# Editing a minibinder against a bacterial OstA family protein

The target was a bacterial OstA family protein, or possibly one domain of it.

Target sequence: MRLKYLYIFGILFLVSSVTFADQFVPEFNQMKKIRCDIEEIIYNQDNSVVSKNKYFRIFNLDDENKKIYIQKAPVDGISYYESNRIDFYMQQMTDDFIMQTKATIDKENMKYTSDSVINYDSMFFGTRKARADGTCFAI

Starting minibinder sequence: SDEEKEAELARLEQMFKNRKGESAEFAGILKQAKALFKKAEGNPALQSKIANLLAQVVRAYFIAKENE

The predicted pose of the binder on its target:
């Protein structure tokens, strides 16, 4: 199988995807919005506490299409999306850092939880882990 | 010297504590802390402290980016 045939199929798929994306522009004003107030603990490699931080996240939920957004940015994957719970993940990158987060919104209890791994890719400074827990409410 | 490097780490930690919360501010701290980490080669205790700062600033950076 020649690479040029894969390239041709890739172009056609991309054109079709752009067309459907234009038809599926998210209507964020019509989505359910959830604010989660979050406390996160970052752990050293020996499990000692490095820091405790508070922040918030605003999620837009498209239940019809089973999509979740942080503000207007889609998450990087969804492993479970039902009326009671959404399990998703995010990968956030800079030139030198990769942060991977597995998160859950428990819609029955309106709770947020996540576990993150923080890597400094090119410098091998080791990994750090984080656990976050939050309370969510409709806004 | 190691004393100068410890002083630079303390300065970066203070900058992070006094943060205004903008992503550009955190990007600047990340850049300087990365450079200090490389200079601290051969000093694992200092490198561990710098890595702890880096993890905190990286989280703050991404949260700031989300809100901008």
């Amino acid at each position: 199988m020649r690479l040029k045939y894969l390239y041709i199929f890739g172009i056609l798929f991309l054109v079709s995807s752009v067309t459907f994306a234009d038809q599926f522009v998210p209507e964020f004003n019509q989505m359910k919005k959830i604010r989660c107030d979050i406390e996160e603990i970052i752990y050293n490699q020996d499990n000692s506490v490095v820091s405790k931080n508070k922040y918030f996240r605003i999620f837009n939920l498209d239940d019809e299409n089973k999509k979740i957004y942080i503000q207007k940015a889609p998450v990087d994957g969804i492993s479970y999306y039902e009326s009671n719970r959404i399990d998703f993940y995010m990968q956030q990158m800079t030139d030198d850092f990769i942060m991977q987060t597995k998160a859950t919104i428990d819609k029955e209890n309106m709770k947020y939880t996540s576990d993150s791994v923080i890597n400094y890719d090119s410098m091998f400074f080791g990994t750090r882990k984080a656990r976050a827990d939050g309370t969510c409410f409709a806004i | 010297s190691d004393e100068e490097k410890e002083a630079e780490l303390a300065r970066l930690e203070q900058m992070f504590k006094n943060r205004k919360g903008e992503s550009a501010e955190f990007a600047g701290i990340l850049k300087q802390a990365k450079a200090l980490f490389k200079k601290a080669e051969g000093n694992p205790a200092l490198q561990s402290k710098i890595a702890n700062l880096l993890a905190q600033v990286v989280r703050a950076y991404f949260i700031a980016k989300e809100n901008e």

All structures here were computed rather than measured, so every effect on binding is a prediction.

## A55K

A55K was predicted to be strongly unfavorable for binding relative to the starting design, which served as the template. In binder helix 3, A55 had rested against target I118 and R128. The lysine reached target V50 and Y120 instead, bringing its positive charge near R128. The binder shifted, and its N52 lost a hydrogen bond to R128. Both added bulk and charge repulsion may have contributed.

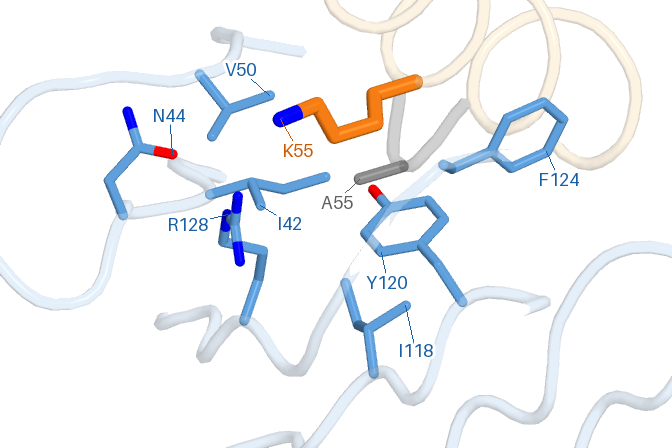
Binder edit A55K near target V50, I118, Y120 and R128, with the old side chain gray, the new one orange and target residues blue. Here and below, any dashes link polar atoms that lie close in one sampled model; the text goes by what most predictions agree on, which may be fewer bonds.

## E66F

The E66F candidate's modeled grip was far looser than the template's. Near the end of helix 3, E66 had formed a salt bridge with target R57 and a hydrogen bond with target Q92, while touching I70. Phenylalanine lay against those same residues but could make neither bond, suggesting that packing was a poor substitute for polar pairing here.

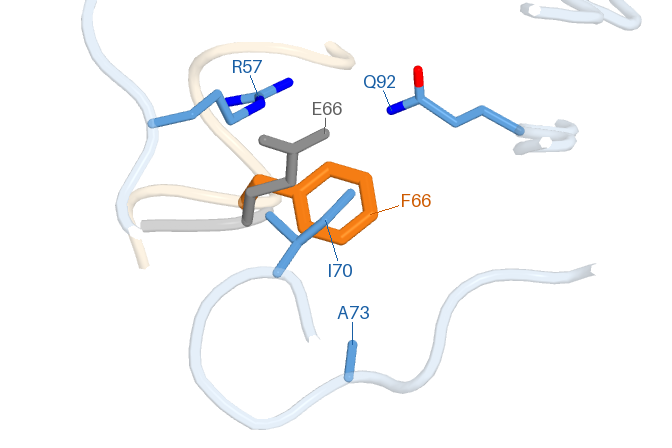
Binder edit E66F with target R57, I70, A73 and Q92.

## A51V

When A51V was introduced into the template, predicted binding declined sharply. A51, in helix 3, had sat against target F125. The candidate could not be placed on the target with confidence, so its contacts offered no explanation, though a branched side chain may have been too large for the space.

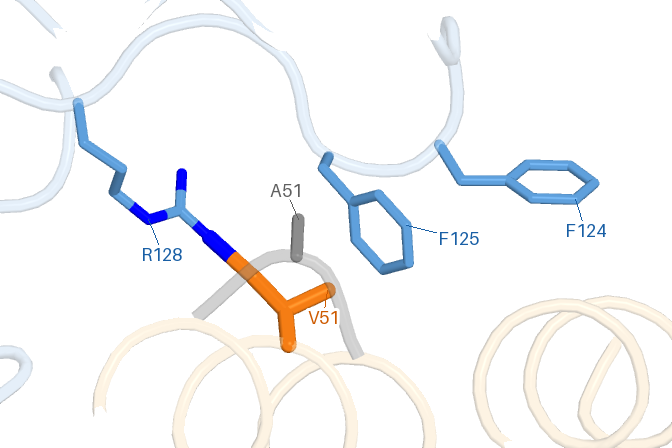
Binder edit A51V with target F124, F125 and R128.

## S48N

On this prediction, S48N made binding stronger. S48, early in helix 3, had only grazed target N44 and R128. The longer asparagine formed a hydrogen bond with R128, whose guanidinium group is a natural donor to an amide oxygen. That added bond probably explained the gain, and the candidate became the template.

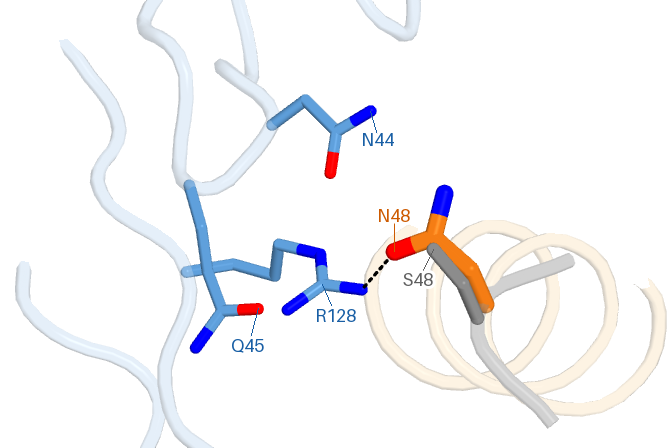
Binder edit S48N with target N44, Q45 and R128.

## F37P+Q56F

F37P+Q56F, when placed in the template, seemed highly unfavorable to modeled binding. In helix 2, F37 had touched target F124 and F125, whereas proline reached only F125. In helix 3, Q56 had covered target V50 and S51, whereas phenylalanine kept only S51. Proline also tends to disrupt helices, but the two edits' effects could not be separated.

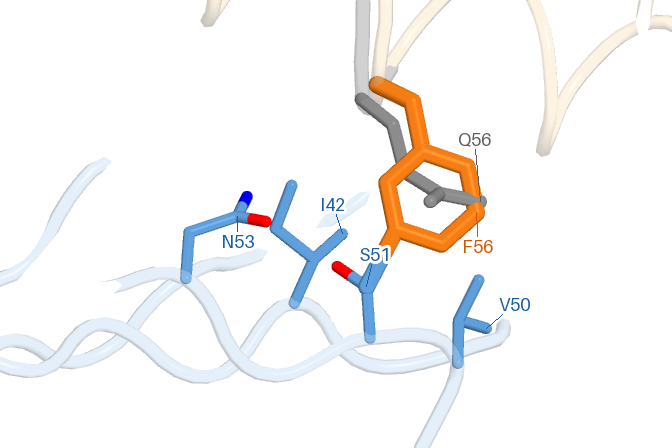
Binder edit Q56F with target I42, V50, S51 and N53.

## E66Y

Our model suggested that E66Y hindered recognition of the target. Like the glutamate, tyrosine touched target I70 and hydrogen-bonded to Q92, and it also reached A73. It lay against target R57 without a salt bridge, however, which pointed to the negative charge as the missing ingredient.

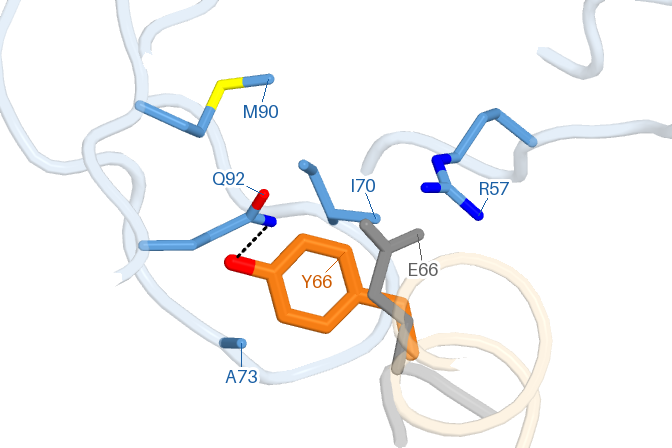
Binder edit E66Y with target R57, I70, A73, M90 and Q92.

## E66F with N48 in place

E66F, now made in the template carrying N48, was unfavorable for predicted binding. The ring spread across target R57, I70, A73, M90 and Q92, but glutamate's salt bridge and hydrogen bond were gone, and binder N67 lost its hydrogen bond to target Q71. Broader packing apparently did not repay these losses.

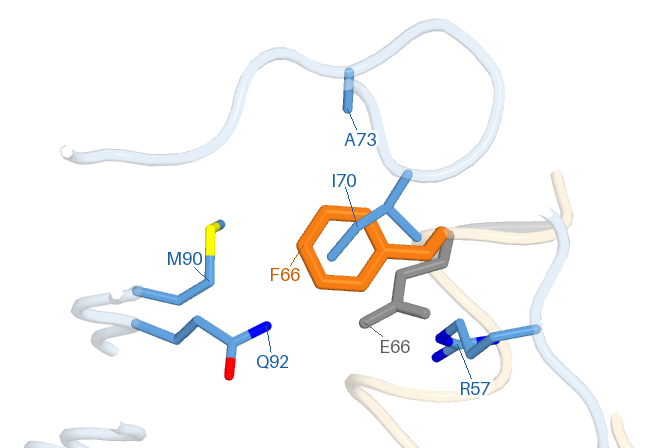
Binder edit E66F with target R57, I70, A73, M90 and Q92.

## L54F

The L54F candidate's computed grip was about as tight as the template's. At this helix 3 position, leucine and phenylalanine both nestled against target F97 and Y120. The aromatic patch seemed to accept either hydrophobic shape, and the template kept L54.

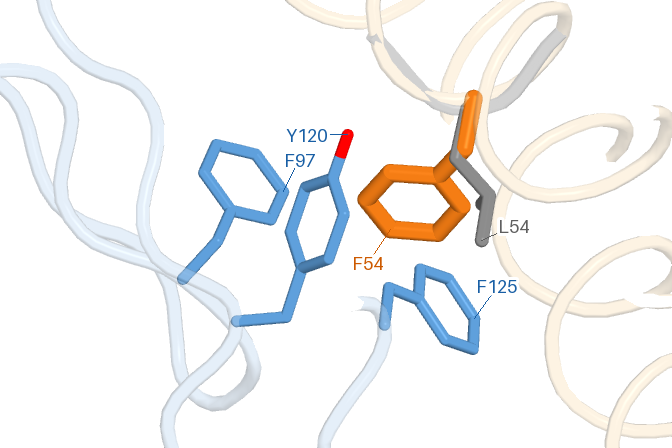
Binder edit L54F with target F97, Y120 and F125.

## A51S+F62W

When A51S+F62W was introduced, predicted binding declined. In the template, A51 touched target Y120 and hydrogen-bonded to it through the backbone. Serine lost both interactions and lay against target F125. Farther along helix 3, tryptophan kept F62's contacts with target Q92, M93, T94 and M99 and added F97. The lost Y120 bond was a plausible cause, although neither edit was tested alone.

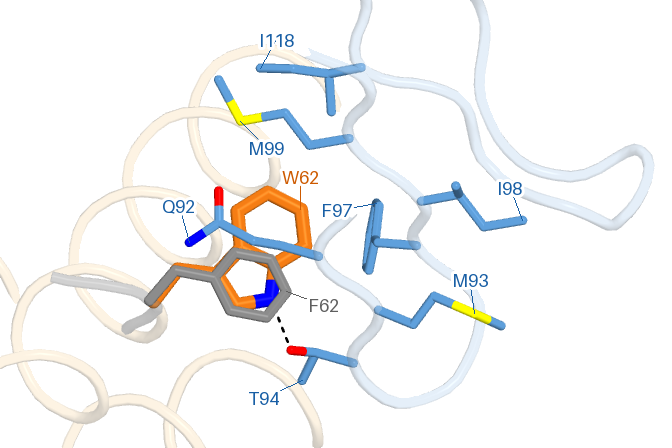
Binder edit F62W with target Q92, M93, T94, F97, M99 and I118.

## N52R

On this prediction, N52R made binding weaker. N52, in helix 3, had touched target V50 and hydrogen-bonded to target R128. Arginine kept only the V50 contact, and the bonds from binder N48 to R128 and from binder A51 to target Y120 also disappeared. Replacing an acceptor with a long, positively charged donor probably unsettled this network.

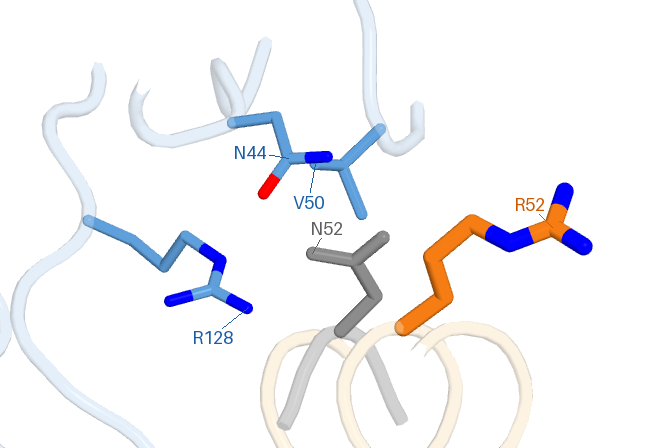
Binder edit N52R with target N44, V50 and R128.

## N48K

N48K appeared unfavorable to binding in the model. Lysine exchanged asparagine's hydrogen bond to target R128 for a salt bridge with target D46. Since serine had also lacked the R128 bond and had fared worse than asparagine, that partner seemed the more valuable one.

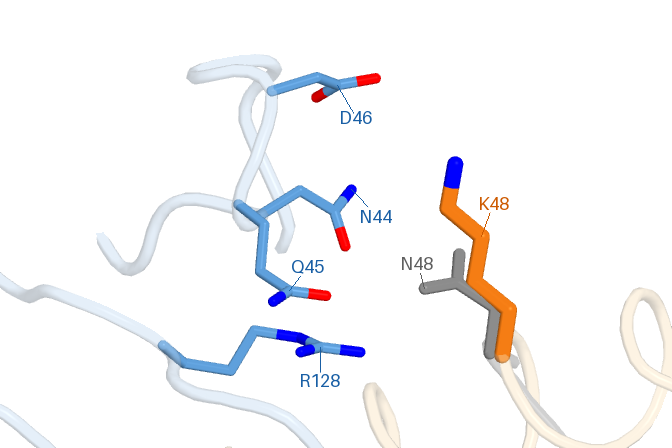
Binder edit N48K with target N44, Q45, D46 and R128.

## L54M+R59V

Our model suggested that L54M+R59V enhanced recognition of the target. The flexible methionine retained leucine's contacts with target F97 and Y120 and extended to F125. In the middle of helix 3, R59 had touched target E40, Y55 and M99, forming a salt bridge with E40 and a hydrogen bond with S116, but it had also sat near the like-charged target R57. Valine kept only the M99 contact.

Fuller aromatic packing, relief of repulsion, or both may have outweighed the lost bonds. Neither edit was isolated, and both were carried into the new template.

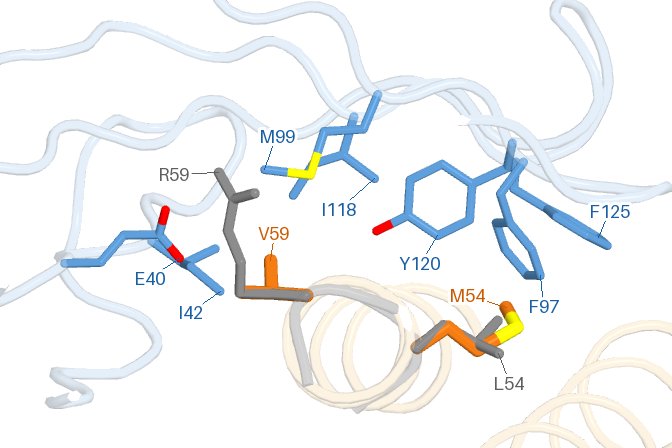
Binder edits L54M and R59V with target E40, I42, F97, M99, I118, Y120 and F125.

## I63V+E66K

I63V+E66K was predicted to be unfavorable for binding. Valine preserved the contact that I63, in helix 3, had made with target Y55. Lysine touched target I70, A73 and Q92 but lost glutamate's bonds to R57 and Q92, while binder N67 let go of target Q71. The charge reversal was the likelier cause given the other edits at position 66, although I63V may have contributed.

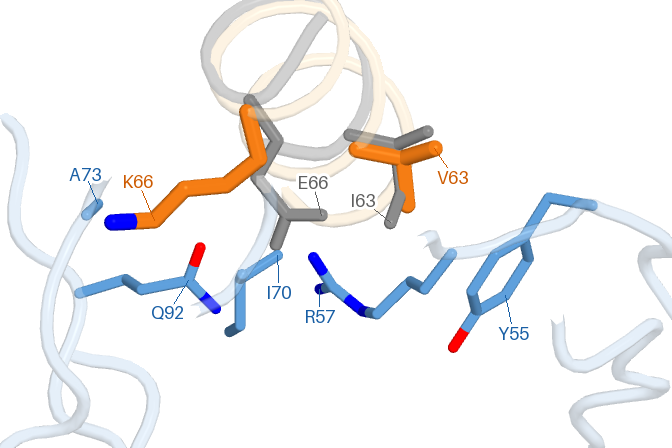
Binder edits I63V and E66K with target Y55, R57, I70, A73 and Q92.

## Q56M

The Q56M candidate's predicted grip was neither clearly tighter nor looser than before. Methionine, similar in length to glutamine, lay against the same target residues, V50 and S51. The amide therefore seemed unimportant to this contact, and the template kept Q56.

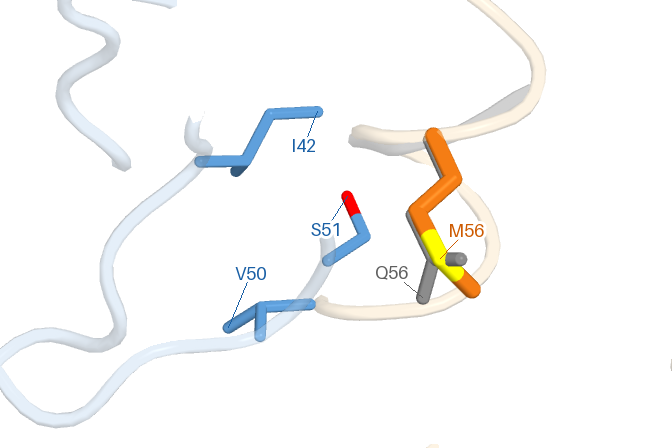
Binder edit Q56M with target I42, V50 and S51.

## V59I

When V59I was introduced, modeled binding held about steady. Valine had touched target M99, and the larger isoleucine also reached E40, I42 and I118. The contacts did not explain why this extra packing brought no clear gain, and V59 stayed.

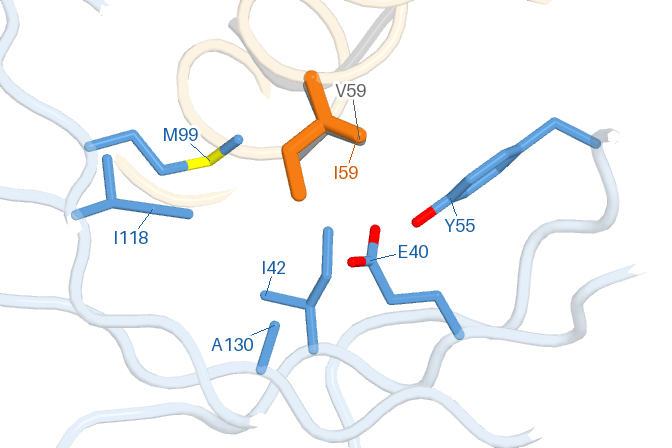
Binder edit V59I with target E40, I42, Y55, M99 and I118.

## A51F+I63M

On this prediction, A51F+I63M made binding far weaker. A51 had fitted against target Y120 with a backbone hydrogen bond, and I63 had touched target Y55. No reliable binding arrangement emerged, leaving the new contacts unknown. Crowding at position 51 would be consistent with A51V, but I63M could not be excluded as a cause.

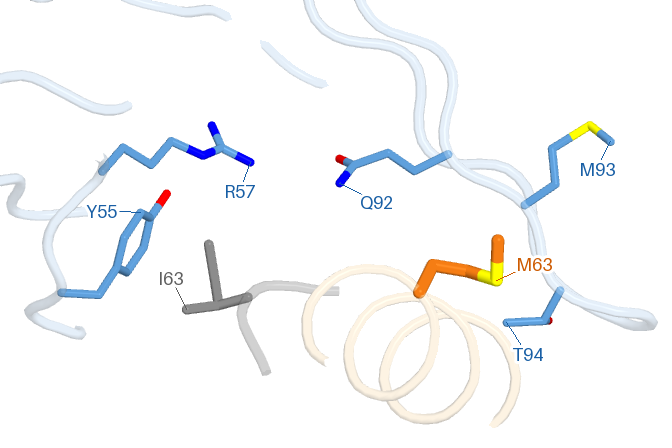
Binder edit I63M laid onto the template's pose, with target Y55, R57, Q92, M93 and T94.

## What the target wanted from a binder

The best design carried S48N+L54M+R59V. It was predicted to bind far better than the starting design, and its interface was modeled with confidence.

Final minibinder sequence: SDEEKEAELARLEQMFKNRKGESAEFAGILKQAKALFKKAEGNPALQNKIANLMAQVVVAYFIAKENE

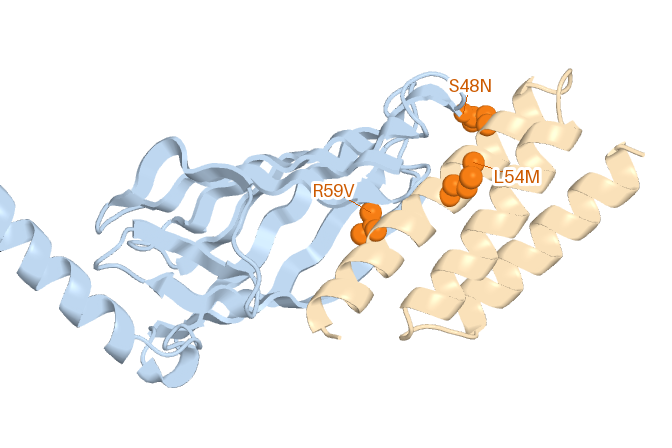
The final complex, with the target pale blue, the binder pale orange and side chains that differ from the start as orange spheres.

Helix 3 carried most of the interface, and the predictions favored specific polar partners toward both its ends. The neutral amides of binder N48 and N52 bonded to target R128, with N48 also bonding to target N44. At the far end, binder E66 paired with target R57 and Q92, and binder N67 with target Q71.

Between these groups, the predictions favored small alanines at binder positions 51 and 55 and mainly hydrophobic packing around them. Binder M54 lay against target F97, Y120 and F125, and binder V59 against target M99, a pair of residues favored together. Binder F62 covered target Q92, M93, T94 and M99, and binder I63 met target Y55. Swaps of leucine for phenylalanine at 54, glutamine for methionine at 56 and valine for isoleucine at 59 made little predicted difference.

Other contacts were never edited, so their importance remained untested. These included binder L30 and V58 on target F97, binder Y61 on target T94, and the salt bridge from binder K34 to target D96.

The predictions argued against enlarging A51, placing positive side chains at binder positions 48, 52 or 55 near target R128, and giving up the negative charge of E66. Less certainly, they favored keeping binder F37 against target F125 over putting proline into helix 2. Throughout, a matched polar partner or a close fit appeared to matter more than simply touching more of the target.